# Binding a mixed surface on a DHH family phosphoesterase

This site poses a problem of mixed chemistry. Nonpolar side chains, which favor being covered, lie beside charged and polar groups, which need water or a partner. The target is a DHH family phosphoesterase from *Clostridioides difficile*, possibly just one domain of it, and the binder is a helical miniprotein of 71 residues.

Target sequence: WEVQSKVSSIVLTQDMMNRNNISFNDVDGITTYTRDIKGIEVGILFKEKKQNEIKVSFRSKNYVDVSEIAKLFGGGGHVRAAGCTIRDSIDNAKKMVLEAVLKSI

Starting binder: MSKEEKINQFGLALIVVLMLGYEDEYEEAKKSGDAEKIKKLVKRIMEENKDKMKKNKIAKFFYEEAKRELQ

Predicted starting complex, target first:
């Protein structure tokens, strides 16, 4: 979990999900917790589906259109809830996504 | 490392604190800027509420990962 400006994010790796017997789809709803933190506008969840395949979920609170951010990475969705898939390492996916989100705030 | 960076290293534990409804207590402790005080608070909240976190699969997942994070 990281916070920068009005953005928070969580990273869930395959190892974390496997050792707790959590399926990839069981955790989709937690992105709202990253957004609902006091002072946060955009919450982000990064999920490792497999090596170099990162599913990214966005939620916004008040004014950011996260569907426009997701489109930058070939994804989409709704103004308050969107997603994309990034075929890169978790570290690179975090870097690219956080840069794009911070420009939208 | 800034005080804010040291505090933010409690990542998943902070999600557990929020899931349990203790955001106001965390924000008050955060004003102290004392990472050890915050760590003690988070550990106390988690221990006092461990049975609640173990009621469902998702809550238990975050609780167990947060415990690993705090070690």
């Amino acid at each position: 979990w990281e916070v920068q400006s009005k953005v928070s994010s969580i990273v869930l790796t395959q190892d974390m999900m496997n050792r707790n017997n959590i399926s990839f789809n069981d955790v989709d709803g937690i992105t709202t917790y990253t957004r609902d933190i006091k002072g946060i506008e955009v919450g982000i969840l990064f999920k490792e589906k497999k090596q170099n395949e990162i599913k990214v979920s966005f939620r916004s609170k008040n004014y950011v259109d996260v569907s426009e951010i997701a489109k930058l990475f070939g994804g989409g969705g709704h103004v308050r809830a969107a997603g994309c898939t990034i075929r890169d390492s978790i570290d690179n996916a975090k870097k690219m996504v956080l840069e794009a989100v911070l420009k939208s705030i | 490392m800034s005080k804010e960076e040291k505090i933010n290293q409690f990542g998943l534990a902070l999600i557990v604190v929020l899931m349990l409804g203790y955001e106001d207590e965390y924000e008050e402790a955060k004003k102290s800027g004392d990472a050890e005080k915050i760590k003690k608070l988070v550990k106390r909240i988690m221990e006092e509420n461990k049975d609640k976190m173990k009621k469902n699969k998702i809550a238990k997942f975050f609780y167990e990962e947060a415990k690993r994070e705090l070690q």

The structures and binding effects described here all come from computer prediction, so they are plausible estimates and not measurements. Each variant is built on the running best and compared with it.

## The first helix and the interface rim

What does glycine in place of Glu23, in the binder's second helix, do? It is predicted to be harmless, and the starting design remains the running best. Glu23 hydrogen-bonds to the backbone of target Lys38, while glycine makes no steady contact. That bond seems to be worth little, perhaps because water can replace it.

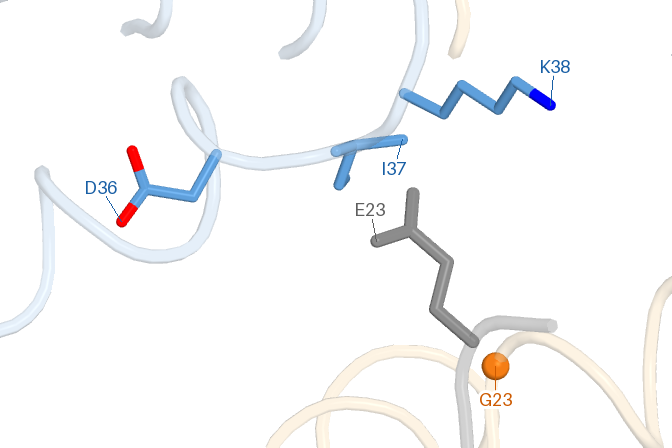
Glycine in place of Glu23 near target Asp36, Ile37 and Lys38, with the old side chain gray, the new one orange and target residues blue. Here and below, any dashes link polar atoms that lie close in one sampled model; the text goes by what most predictions agree on, which may be fewer bonds.

How does valine in place of Ile15, in the first helix, fare? Predicted binding is about the same, and the mutation is not kept. Both branched, nonpolar side chains rest against target Ile10, so isoleucine's extra carbon appears dispensable.

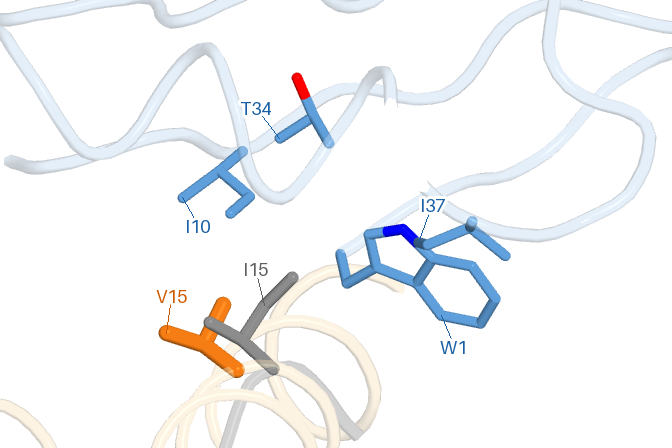
Valine in place of Ile15, with target Trp1, Ile10, Thr34 and Ile37.

What follows from tyrosine in place of Met19, alanine in place of Glu23 and asparagine in place of Glu64? Together they bring no predicted gain or loss, and none is kept. Tyrosine lies against target Tyr33 as methionine does, alanine gives up the bond to target Lys38, and Asn64 turns a glancing contact with target Asn20 into a hydrogen bond. The binder shifts, bringing its Leu12 onto target Ile10 and its Ile15 onto target Thr34. Gains and losses may cancel.

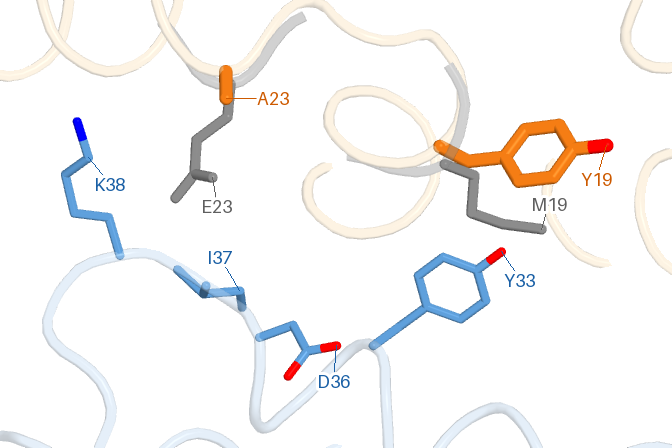
Alanine in place of Glu23 and tyrosine in place of Met19, with target Tyr33, Asp36, Ile37 and Lys38.

And glycine in place of Ala13, glutamate in place of Lys40 and asparagine in place of Glu64? This variant is predicted to strengthen binding and becomes the running best. Binder positions 13 and 40 have no steady target contact before or after, while Asn64 again hydrogen-bonds to target Asn20. Two amides pair naturally, but the previous variant has the same bond without a gain, so no single mutation earns the credit.

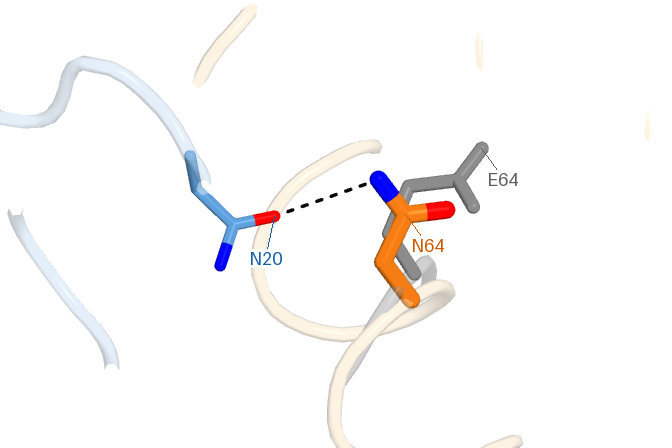
Asparagine in place of Glu64, with target Asn20.

## The fourth helix and the binder's N-terminal end

What happens with lysine in place of Phe61, in the fourth helix? The result is a large predicted loss, and the mutation is dropped. Phe61 nestles among target Leu12, Met16, Met17, Asn20, Ile22 and Val27, whereas the lysine variant cannot be placed reliably. Burying a charge in this mostly nonpolar pocket is probably costly.

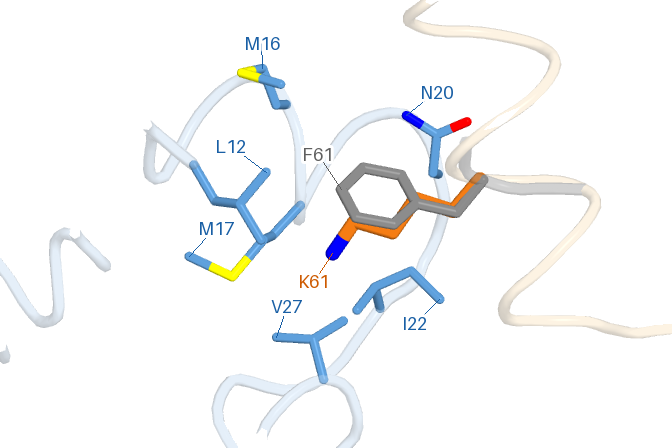
Lysine in place of Phe61, laid onto the earlier pose, with target Leu12, Met16, Met17, Asn20, Ile22 and Val27.

Does phenylalanine in place of Lys3, early in the first helix, matter? It is predicted to be harmless but no improvement, so Lys3 stays. Neither side chain steadily touches the target, leaving the ring nothing there to cover.

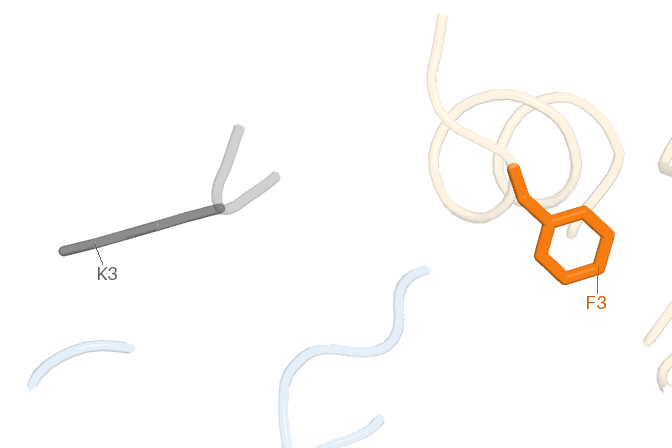
Phenylalanine in place of Lys3, with the old binder laid onto the new pose and no target residue close enough to draw.

What about glutamate in place of Arg68, in the fourth helix? It is predicted to weaken binding and is discarded. Arg68 lies against target Arg19 despite their shared positive charge. Glutamate might seem the natural partner, yet it makes no steady contact, and a new contact between binder Ile15 and target Ile30 does not compensate. The long arginine's packing may outweigh the repulsion.

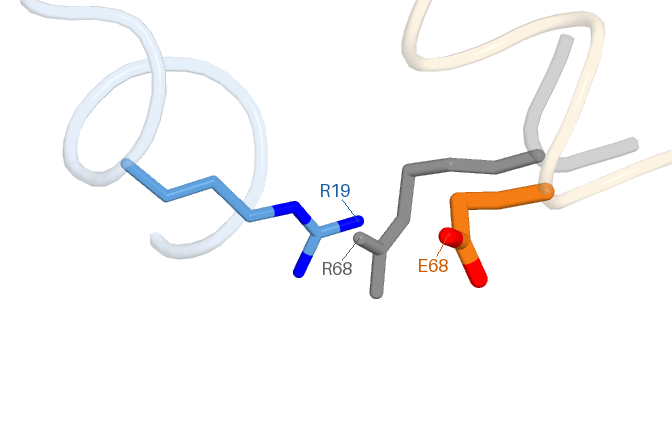
Glutamate in place of Arg68, with target Arg19.

How does leucine in place of Phe61 compare? It is predicted to be harmful, and Phe61 stays. The binder shifts, and leucine reaches target Leu12 and Asn20 but loses Met16, Met17, Ile22 and Val27. Nonpolar character alone seems insufficient, as the smaller side chain fills less of the pocket.

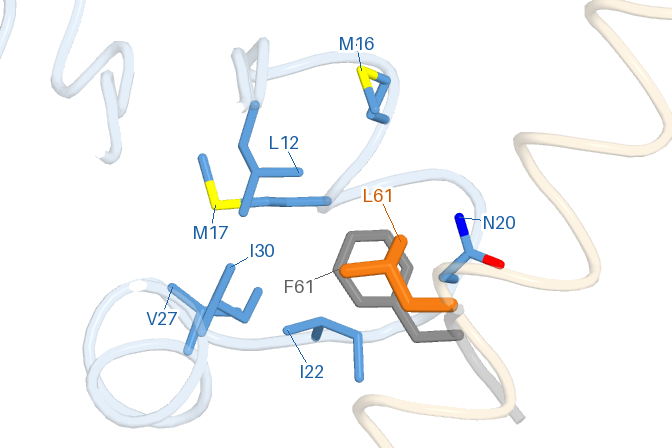
Leucine in place of Phe61, with target Leu12, Met16, Met17, Asn20, Ile22, Val27 and Ile30.

## The first helix and the target's strand

What comes of leucine in place of Asn8, in the first helix? It is predicted to be helpful and joins the running best. Neither residue steadily contacts the target, but the binder settles differently. Its Met1 now meets target Val11, its Gln9 hydrogen-bonds to that valine's backbone, and its Phe10 covers target Met16. Meanwhile binder Ile15, Leu18 and Met19 leave target Ile10, Ile37 and Tyr33, respectively. The benefit is presumably indirect, through the seating of the helix.

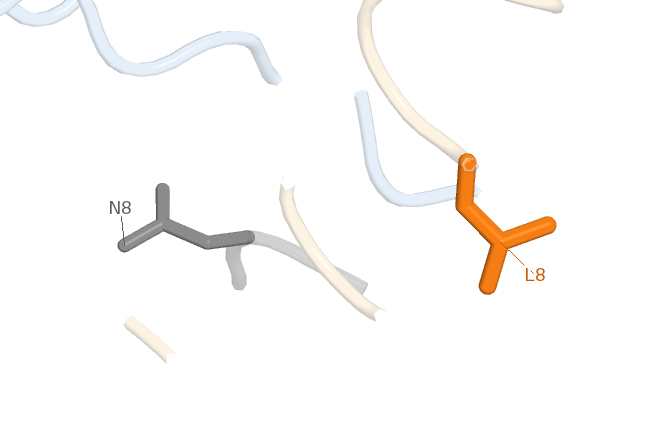
Leucine in place of Asn8, with the old binder laid onto the new pose and no target residue close enough to draw.

What is the effect of valine in place of Lys6, phenylalanine in place of Gln9 and tryptophan in place of Val16? The trio is predicted to weaken binding greatly and is rejected. In the running best, Lys6 rests on target Met16, and Val16 on target Tyr33 and Ile37. Gln9 lies along target Trp1, Ile10 and Val11, bonding to the backbone of Trp1 and Val11. The variant has no dependable pose. Lost hydrogen bonds or crowding by the rings could be responsible, but the mutations cannot be separated.

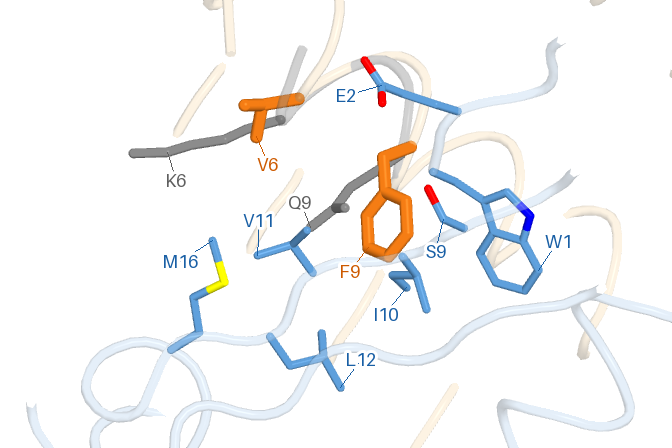
Phenylalanine in place of Gln9 and valine in place of Lys6, laid onto the earlier pose, with target residues including Trp1, Ile10, Val11 and Met16.

How does glutamate in place of Gln9 do on its own? It brings a predicted loss, so Gln9 stays. Glutamate has nearly the same shape but lacks the amide that can donate hydrogen bonds to backbone carbonyls, which may be why it keeps none of glutamine's contacts. The binder moves, and its Met1, Phe10 and Val16 leave target Val11, Met16 and Tyr33. New packing by binder Leu14 and Ile15 does not make up for this.

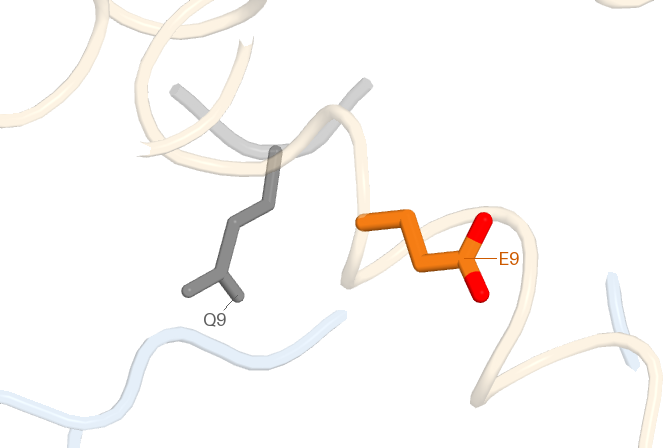
Glutamate in place of Gln9, with the old binder laid onto the new pose and no target residue close enough to draw.

What does methionine in place of Leu8 do? It is predicted to be very harmful and is not kept. Neither side chain has a steady target contact. Elsewhere, binder Asp24 gains a salt bridge with target Lys38, and binder Phe61 loses touch with target Val27. These small changes do not explain so large an effect.

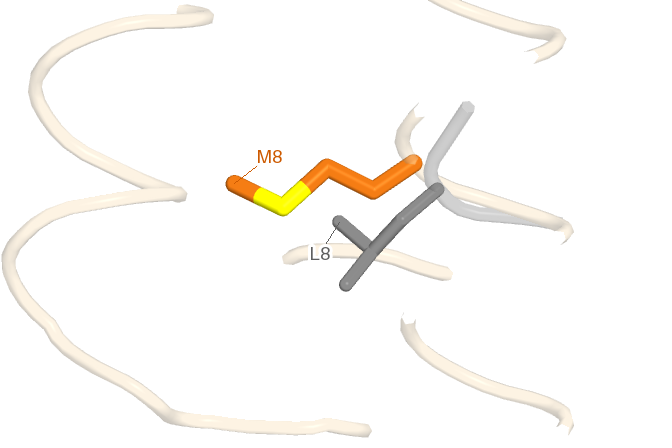
Methionine in place of Leu8, with no target residue close enough to draw.

## The pocket and the surrounding helices

What happens with histidine in place of Phe61? A large predicted loss follows, and the running best is unchanged. No reliable pose replaces the fit of Phe61 between target Leu12, Met16 and their neighbors. Histidine is aromatic but smaller and more polar. Taken with lysine and leucine, this suggests that the pocket needs both size and nonpolar character.

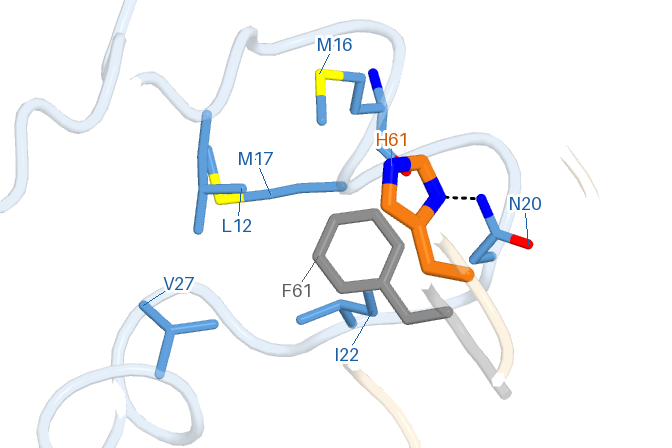
Histidine in place of Phe61, with target Leu12, Met16, Met17, Asn20, Ile22 and Val27.

And lysine in place of Leu8? It is predicted to weaken binding, so Leu8 stays. Unlike leucine, lysine reaches target Trp1 and Glu2, but the binder shifts. Its Ile7, Gln9 and Phe10 find target Leu102, Lys94 and Ser8, while the earlier contacts of its Met1, Gln9 and Phe10 with target Val11 and Met16 disappear. The new arrangement appears to be a poor trade.

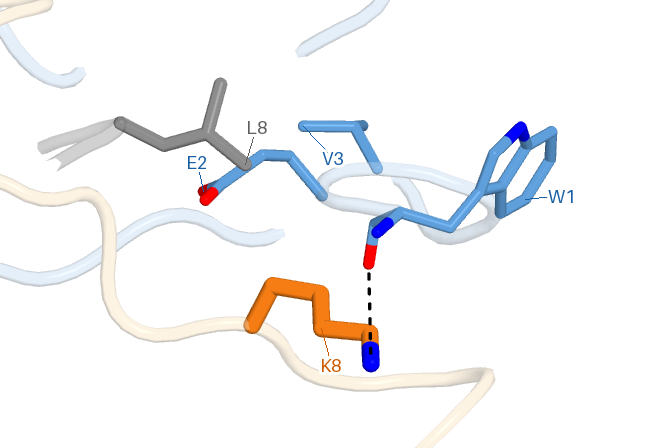
Lysine in place of Leu8, with the old binder laid onto the new pose, near target Trp1, Glu2 and Val3.

How does phenylalanine in place of Tyr26, in the second helix, fare? It gives a predicted gain and is carried forward. Tyr26 only grazes target Trp1, and phenylalanine, lacking the hydroxyl, has no steady target contact. The contacts leave this gain unexplained.

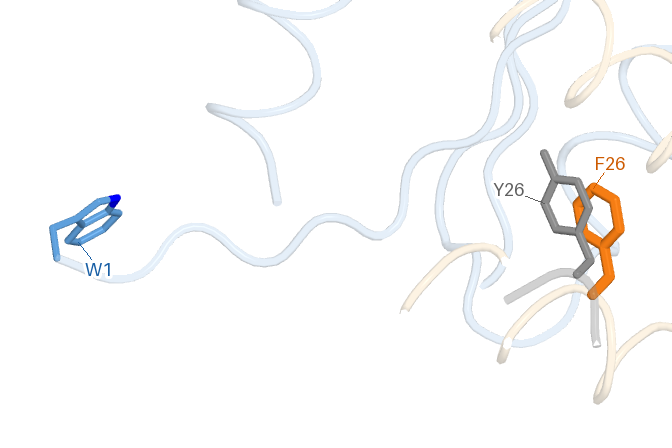
Phenylalanine in place of Tyr26, with target Trp1.

What follows from leucine in place of Gln9, phenylalanine in place of Val16 and lysine in place of Phe61? The combination is predicted to weaken binding severely and is dropped. It replaces the residues that hold the backbone of target Val11, cover target Tyr33 and Ile37, and fill the pocket, and no trustworthy pose emerges. Lys61 alone causes a large predicted loss earlier, so little can be inferred about the other two.

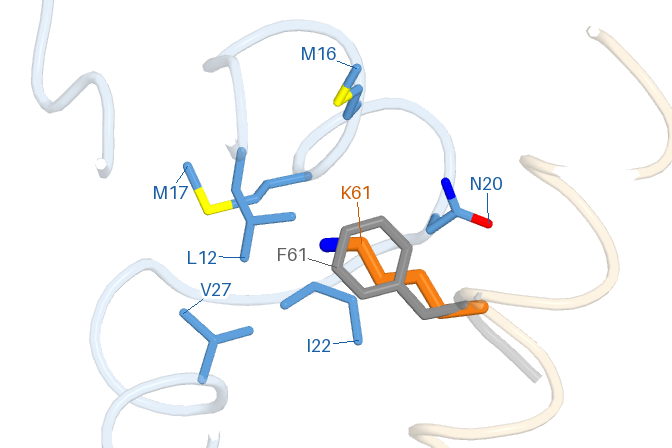
Lysine in place of Phe61, laid onto the earlier pose, with target Leu12, Met16, Met17, Asn20, Ile22 and Val27.

What about isoleucine in place of Leu14, asparagine in place of Met19 and asparagine in place of Lys60? The set is predicted to be helpful and becomes the running best. These positions, in the first helix, the following loop and the fourth helix, have no steady target contact before or after. An effect on the binder's own structure is possible, but the contacts offer no explanation and single out no mutation.

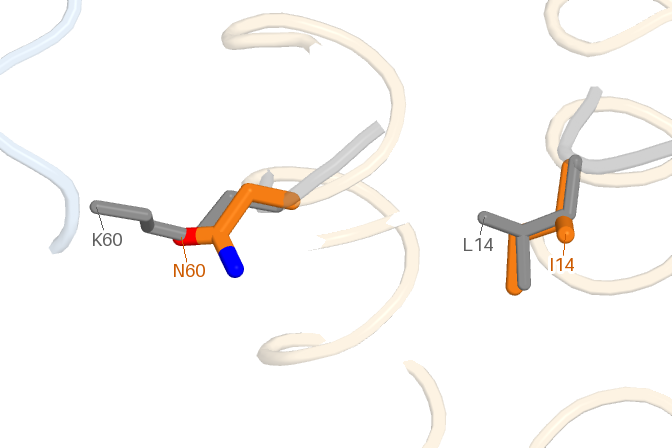
Asparagine in place of Lys60 and isoleucine in place of Leu14, with no target residue close enough to draw.

What does serine in place of Asp24, in the second helix, do? It produces a large predicted loss and is discarded. Asp24 merely brushes target Lys38, and serine makes no steady contact. Losing a negative charge near that lysine may contribute, though so faint a contact hardly accounts for the size of the effect.

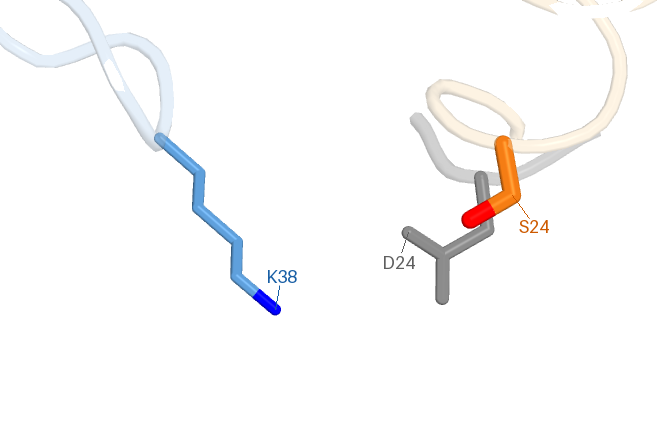
Serine in place of Asp24, with target Lys38.

## The whole interface

The best design overall carries Leu8, Gly13, Ile14, Asn19, Phe26, Glu40, Asn60 and Asn64. It is predicted to bind far better than the starting design, with a confidently modelled interface.

Final binder: MSKEEKILQFGLGIIVVLNLGYEDEFEEAKKSGDAEKIKELVKRIMEENKDKMKKNKIANFFYNEAKRELQ

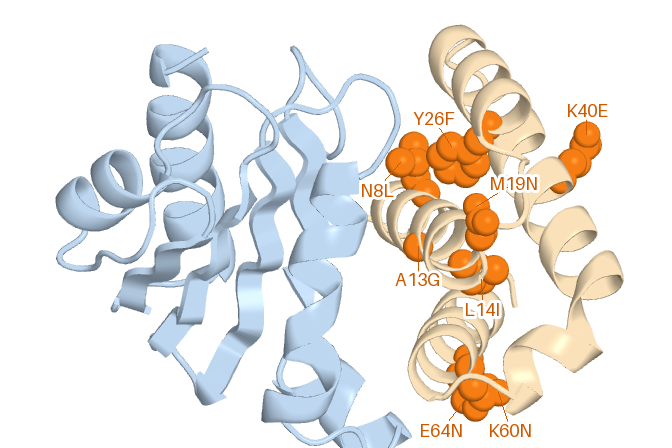
The final complex, with the target pale blue, the binder pale orange and side chains that differ from the start as orange spheres.

The predictions favor a large, nonpolar ring at binder position 61, filling the pocket around target Leu12, Met16, Met17, Ile22 and Val27. Binder Phe10, Ile58 and Phe62 extend the nonpolar cover, while binder Leu12 and Val16 meet target Ile37, and Val16 and Val17 meet target Tyr33. At binder position 9, they favor glutamine's neutral amide bonding to the backbone of target Val11.

Along the polar rim, binder Lys57 pairs with target Asp26, binder Glu65 with target Arg19, and binder Asn64 and Glu65 with target Asn20, though none of these bonds is tested alone. The predictions also prefer binder Leu8, Asp24 and Phe26, despite little direct contact, and Arg68, despite its positively charged neighbor. They argue against smaller or polar side chains at 61, glutamate at 9 or 68, methionine or lysine at 8, and serine at 24.